Editing a minibinder against a transcobalamin-like domain

The target was the transcobalamin-like C-terminal domain-containing protein from Meganyctiphanes norvegica.

Target sequence: MRLMFIVSGNTISRKIINLPIENYKIHVTYSAKPSKDAICTKKLPVLPHTSLFDIMKKAQEGNDAFRFTYKMYGPQAFITSIGGVVQDPNKHLYWFLYNCTQNLGAAQCDDMKSCTLSDTGLSKTYPKDGGIWLFCYEKNPYRNKIIVNIDNK

Starting minibinder: MPRPGELSVPIPGKESGRINVHAPPGLPPEDLEEIREIAREFAREVARDIGALRPAFRRQARRLKRLAGVDEVVLTTRDPEFRAALER

Backbone model:
């Protein structure tokens, strides 16, 4: 079975092909970490250019550990719960998104060296093949302070 | 003008006076709005009595610290009048 692509102008044309759908898919690892001692991980086959938001929707199907709720602020989705673990503003606990270079084990709560806090919206994040994405339920890890400035020009 | 992630409120009675707050990323919009209200209250207190700048800041900084869960809240200014008020 062969795949042949013909480019004509701005259009890509495909010849008739019979290719198993598994051969087109990329694999994305998505984890939710509700505490230091708990992590749930799912490796999902998805089509290329599937958004992280759509990956999360797929992950929650038939799996209560990945059920999530969110609130829309214009075009941006802000996650409010995953797996029944609801944000707690009184304790400053929220779900923070990380892009990681290696998987965290279920018992490994302290090794975040391979992960970077993401600032890109869920609907605009397109994981690559082998991509590793993690939501952590934690206090804000990015800043230790607030700066208040008085300006009077 | 405020930058992305910066909150800015006017100081009543000061034509060019503003309180600017640099909030951590990732806070929900409701928390950002509450920070803005705290900044407004601070601005009103400062406008009413600049001589009470330090105790006013201490009160509002405690609220910010509780709300955002940060380790510290820092006040900065280059304005000579406000710097003098801090030194008293």
């Amino acid at each position: 079975m062969r795949l042949m692509f013909i480019v004509s102008g701005n259009t890509i044309s495909r010849k008739i092909i019979n290719l198993p759908i598994e051969n087109y898919k990329i694999h994305v690892t998505y984890s939710a970490k509700p505490s230091k001692d708990a992590i749930c991980t799912k490796k999902l086959p998805v089509l290329p250019h599937t958004s992280l938001f759509d990956i999360m929707k797929k992950a929650q199907e038939g799996n209560d550990a990945f059920r999530f709720t969110y609130k829309m602020y214009g075009p941006q989705a802000f996650i409010t719960s995953i797996g029944g673990v609801v944000q707690d503003p009184n304790k400053h606990l929220y779900w923070f998104l990380y892009n990681c270079t290696q998987n965290l084990g279920a018992a490994q709560c302290d090794d975040m060296k391979s992960c970077t806090l993401s600032d890109t919206g869920l609907s605009k994040t397109y994981p690559k093949d082998g991509g590793i994405w993690l939501f952590c339920y934690e206090k804000n890890p990015y800043r230790n302070k607030i700066i208040v400035n008085i300006d009077n020009k | 003008m405020p930058r992305p992630g910066e909150l800015s409120v006017p100081i009543p009675g000061k034509e060019s006076g503003r309180i600017n707050v640099h909030a951590p990323p990732g806070l929900p919009p409701e928390d950002l709005e509450e920070i803005r209200e705290i900044a407004r209250e601070f601005a009103r207190e400062v406008a009413r009595d600049i001589g009470a700048l330090r105790p006013a800041f201490r009160r509002q900084a405690r609220r910010l610290k509780r709300l955002a869960g940060v380790d510290e809240v820092v006040l900065t200014t280059r304005d000579p009048e406000f710097r003098a008020a801090l030194e008293r």

All structures and outcomes here were computed, with no affinities measured.

In trial 1, P29F+D31Y was predicted to be tolerated, with no real change. Binder position 29 still lay against target Y73, while position 31 traded its hydrogen bond to target Y94 for aromatic packing. The starting design remained the working design.

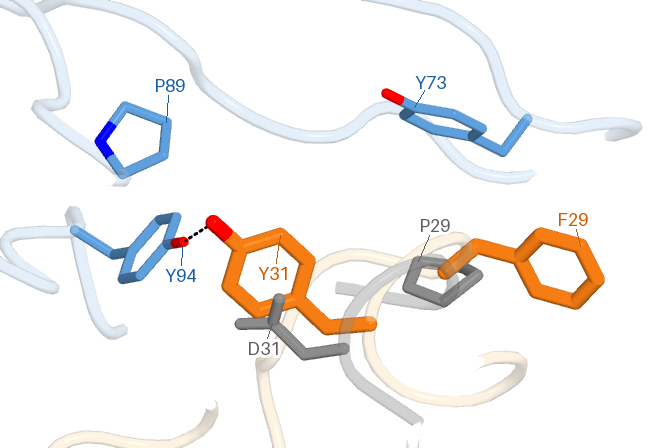
D31Y and P29F near target Y73, P89 and Y94, with old side chains gray, new ones orange and target residues blue. Each close-up shows one of several predicted models, with close polar atoms joined by dashes; a bond that most other predictions lack is treated as absent in the text.

Trial 2, P28I+D71P, came out level in the prediction and was not kept. Isoleucine preserved the nonpolar contact with target F78 and Y94. The new proline, which has no backbone NH, rested against target N144 without the earlier hydrogen bond.

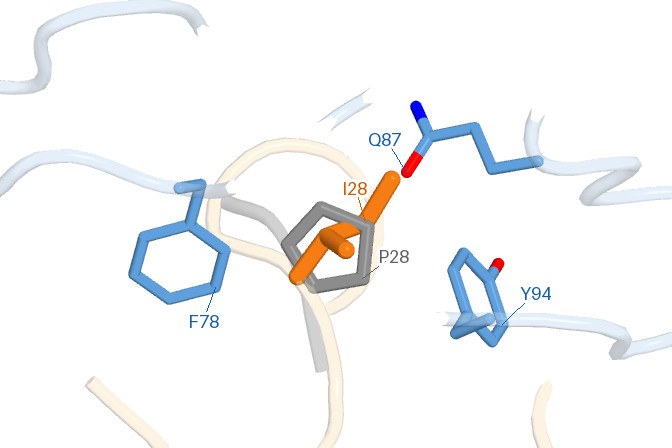
P28I near target F78, Q87 and Y94.

I19L+V74E came out ahead in trial 3's prediction and became the working design. Leucine reached target V148 as well as I150. Glutamate kept the binder strand's backbone bonds to target I146 and V148 and added a salt bridge to target K145. Either the packing or the charge pairing could explain the gain.

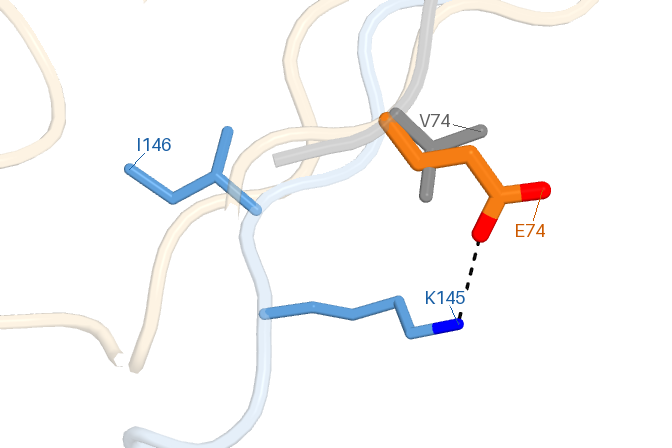
V74E beside target K145 and I146.

Trial 4, H22A+E74A, was predicted to be severely damaging, and no reliable complex emerged. Alanine could replace neither the histidine's packing against target I147 nor the salt bridge to target K145, so these side chains may matter beyond their backbone pairing.

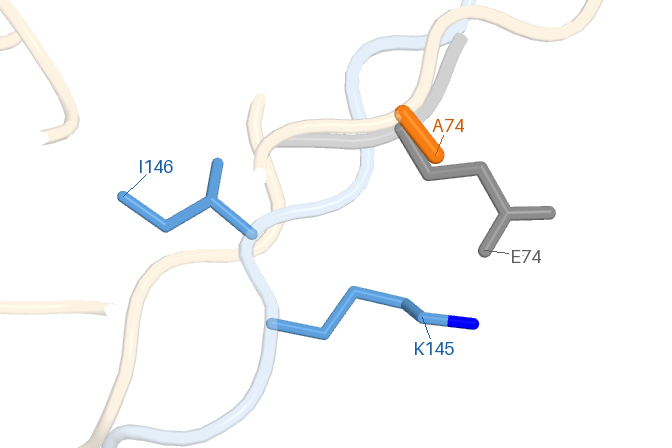
E74A beside target K145 and I146.

In trial 5, E30Y+D71G+L75R+D79K fell far behind in the prediction, again without a trustworthy binding mode. Binder L75 had sat against target V148 and I150, a poor place for a charged arginine. Tyrosine also removed the acid that paired with target K71, so the cause was uncertain.

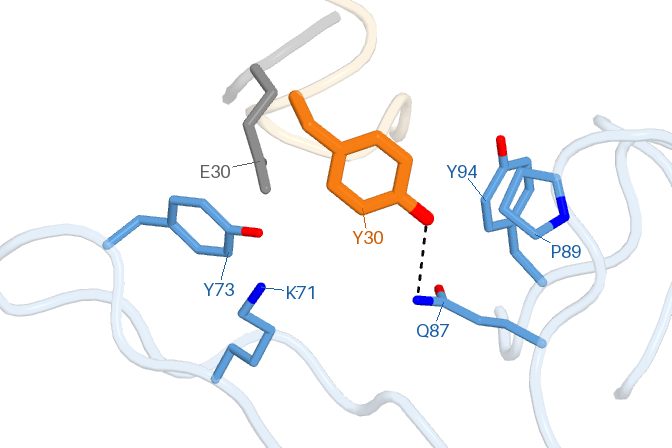
E30Y near target K71, Y73 and Y94.

N20Q+H22A+P25A+T76P, trial 6, was predicted to be very damaging and could not be placed with confidence. Binder T76 had made backbone bonds with target V148 and I150, and proline would be expected to disrupt that pairing. The other edits altered residues contacting target N149, I147 and Y142.

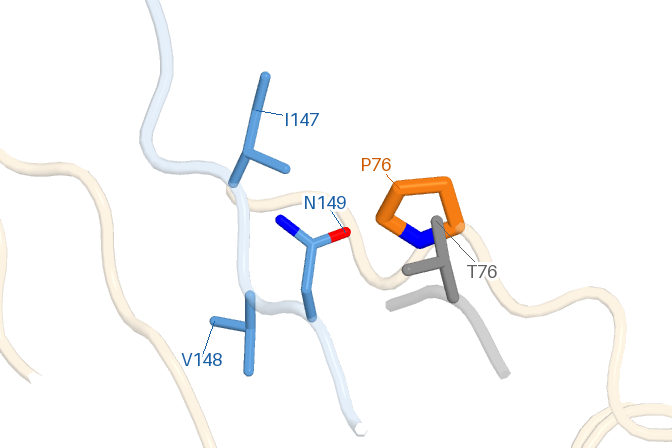
T76P beside target I147, V148 and N149.

Trial 7, K14M+N20F+P28K, came out behind in the prediction. Phenylalanine kept the backbone bond to target N149 but could not make the side-chain one. Lysine left the aromatic patch of target F78 and Y94, and position 14 still only grazed target N152. The lost packing and hydrogen bond were both plausible causes.

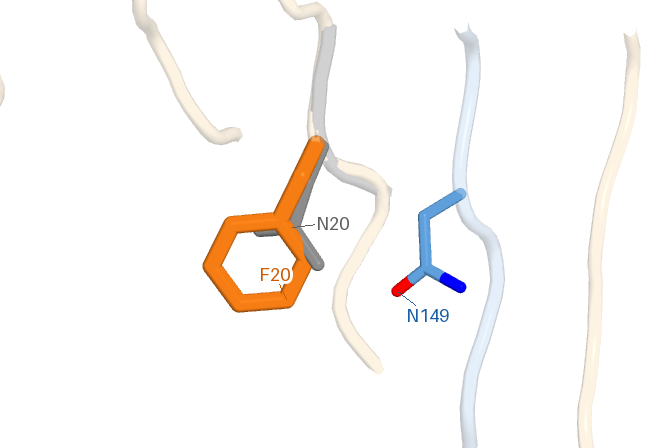
N20F beside target N149, with the old binder overlaid on the new pose.

For trial 8, R18Y+F82I was predicted to be advantageous, and it became the working design. Tyrosine retained the backbone bond to target D151 and added packing against target K153. An aromatic ring probably suited that lysine better than a like-charged arginine, though the isoleucine, which kept contact with target I150, may also have helped.

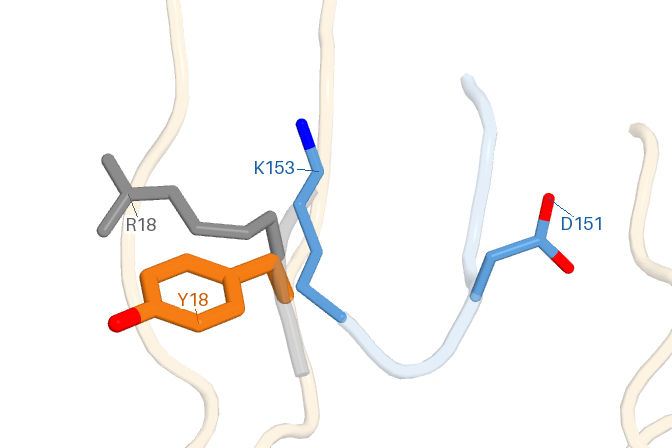
R18Y beside target D151 and K153.

Y18W+H22L+P28Y came out far behind in the prediction for trial 9. Tryptophan lost the contact with target K153. However, leucine still met target I147, and the new tyrosine kept target F78 and Y94 while bonding to the backbone of target I79. The contacts did little to explain so large a drop.

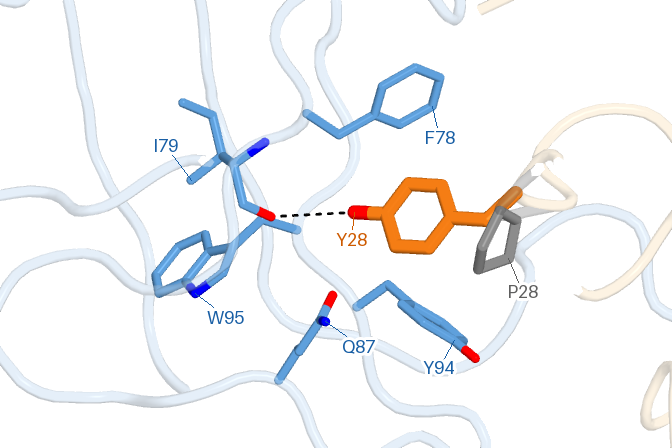
P28Y near target F78, I79 and Y94.

In trial 10, G17P+H22F+D31E+F57Y was predicted to be heavily damaging. Proline added packing at target I150 and D151, phenylalanine reached target N149, and glutamate bonded to target Y94. Binder position 57, though, lost target V148. A hydroxyl may have fitted badly in that nonpolar spot, or proline may have strained the binder strand.

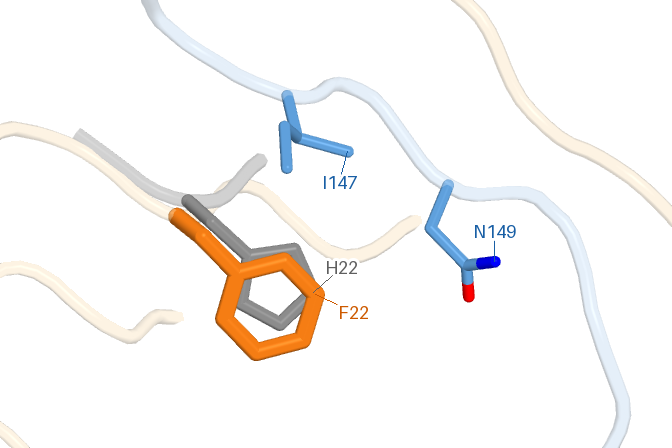
H22F beside target I147 and N149.

Trial 11, P2A+E30S+E72D, came out ahead in the prediction and became the working design. Alanine gained a contact with target D119. Serine gave up the salt bridge to target K71 and nearly all contact with target Y73. Aspartate kept the backbone bonds to target N144 and I146 but no longer reached K145. Those salt bridges were apparently dispensable, although the contacts did not explain the improvement.

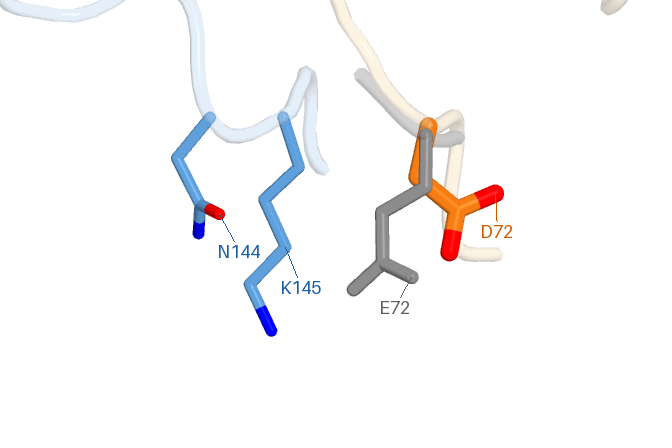
E72D beside target N144 and K145.

H22N+A23D was predicted to be severely damaging in trial 12, leaving no dependable model of the complex. Binder A23 had lightly touched target I146, so aspartate may have put a charge against nonpolar surface. The histidine beside target I147 changed too, so neither edit was isolated.

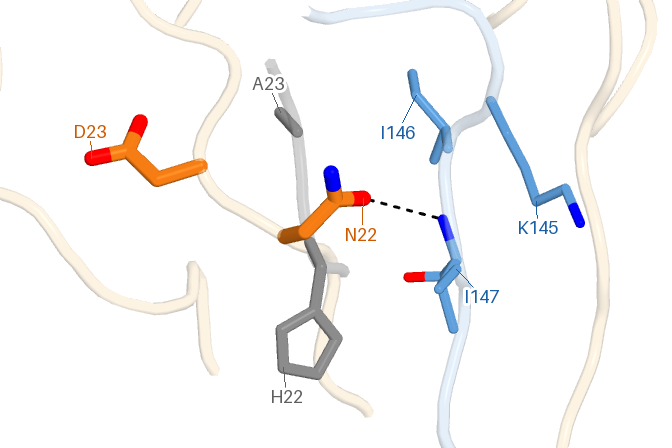
H22N and A23D near target K145, I146 and I147.

In trial 13, Y18N+P25T+D71E+E74Y finished far behind in the prediction. Asparagine lost the packing against target K153, and threonine lost the proline's contacts with target N140 and Y142. Position 71 shifted its backbone bond from target R143 to N144. Tyrosine lay against target K145 but could not pair with its charge.

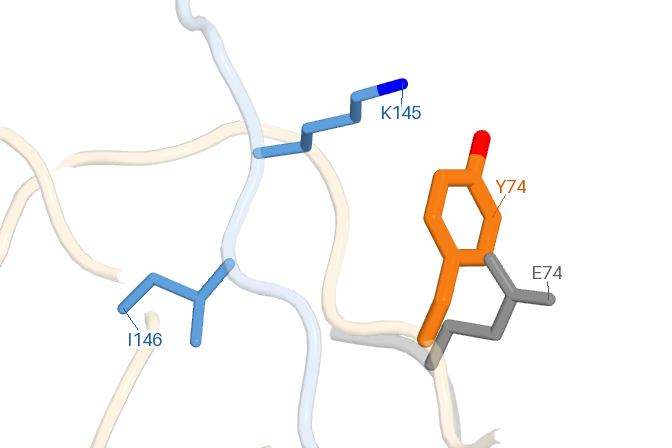
E74Y beside target K145 and I146.

Trial 14, H22N+L75H, was predicted to be damaging. Asparagine kept target I147, added a hydrogen bond to its backbone and reached target I146. Histidine lost target I150 and only brushed V148, which suggested that the more polar residue at binder position 75 was the problem.

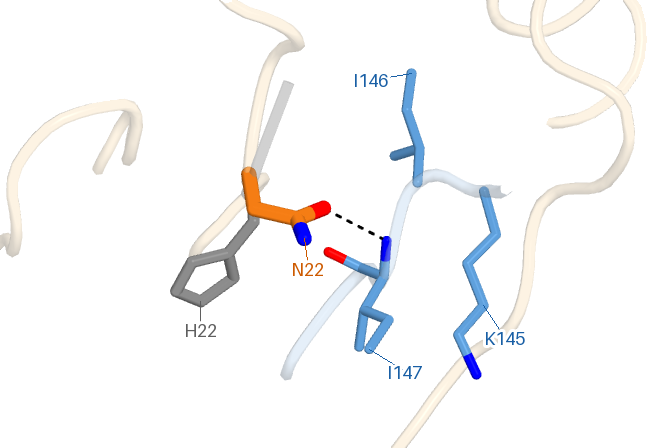
H22N near target K145, I146 and I147.

E6S+K14R+H22N+L67I came out ahead in trial 15's prediction and became the working design. Asparagine again made its extra contacts with target I146 and I147, this time with binder A23 and L75 intact. Positions 6 and 14 had no lasting target contact, and position 67 still just skimmed target H92. H22N was the likeliest contributor, though it was never tested alone.

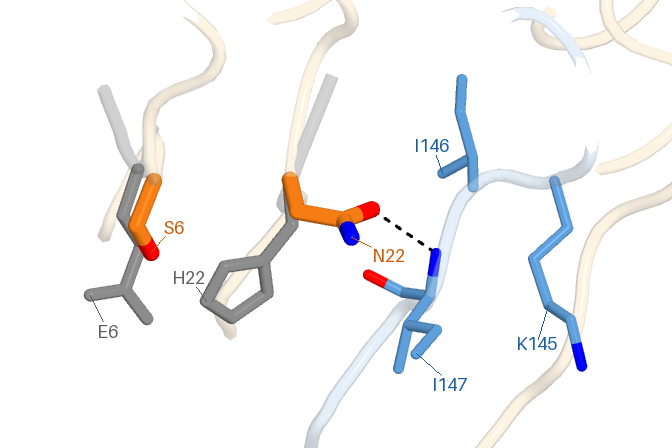
H22N and E6S, with target K145, I146 and I147.

In trial 16, R14E+P28S+D72E was predicted to be very damaging, with no credible bound arrangement. Position 14 had been free of the target, and glutamate at 72 had served in earlier working designs. That pointed tentatively to serine, a small polar replacement for the proline against target F78 and Y94.

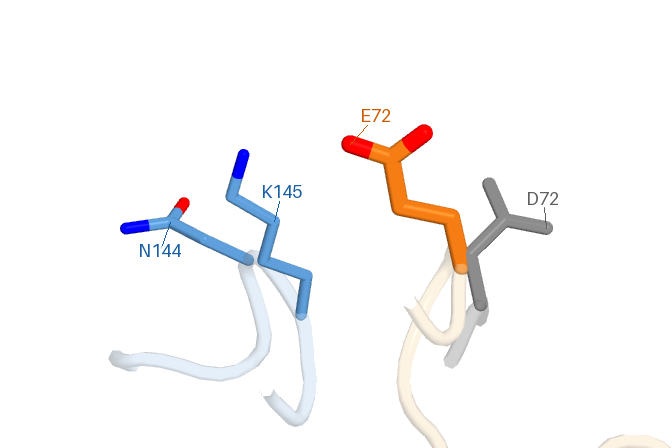
D72E beside target N144 and K145.

Y18V+P25D+E74L, trial 17, landed far behind in the prediction. Valine still touched target K153 but lost the ring's packing along D151 and N152. Aspartate detached from target L117, N140 and Y142, and leucine met target K145 without a salt bridge. Any of these losses could have contributed.

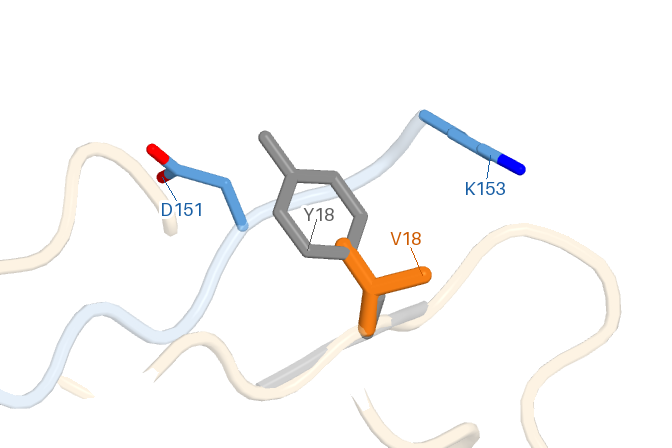
Y18V beside target D151 and K153, with the old binder overlaid on the new pose.

The best design overall came from trial 15 and carried P2A+E6S+K14R+R18Y+I19L+H22N+E30S+L67I+E72D+V74E+F82I. It came out far ahead of the start in the prediction, with a confidently modelled interface.

Final minibinder: MARPGSLSVPIPGRESGYLNVNAPPGLPPSDLEEIREIAREFAREVARDIGALRPAFRRQARRLKRIAGVDDVELTTRDPEIRAALER

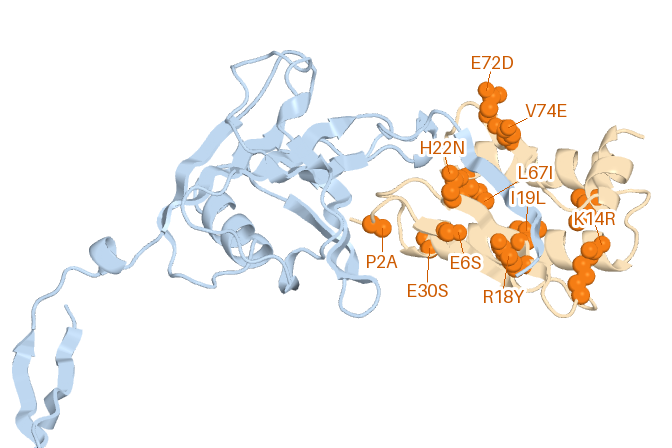
The final complex, with the target pale blue, the binder pale orange and side chains that differ from the start as orange spheres.

The predictions favored a binder that paired with the target's C-terminal strand from both sides. Binder positions 18, 20 and 22 made backbone bonds to target D151, N149 and I147, while 72, 74 and 76 bonded to N144, I146, V148 and I150. Nonpolar binder residues, including L19, V21, F57, V73, L75 and I82, covered target I146, V148 and I150.

Around that core, the predictions favored tyrosine at binder position 18 against target K153, asparagine at 22 beside target I147, and glutamate at 74 opposite target K145. They also favored proline at 25 by target Y142, and proline or isoleucine at 28 against target F78 and Y94.

They disfavored new prolines within the pairing strands, charged or polar groups at binder positions 23, 28, 57 and 75, and replacing binder P25 or E74. Every trial combined edits, so these preferences remained inferences.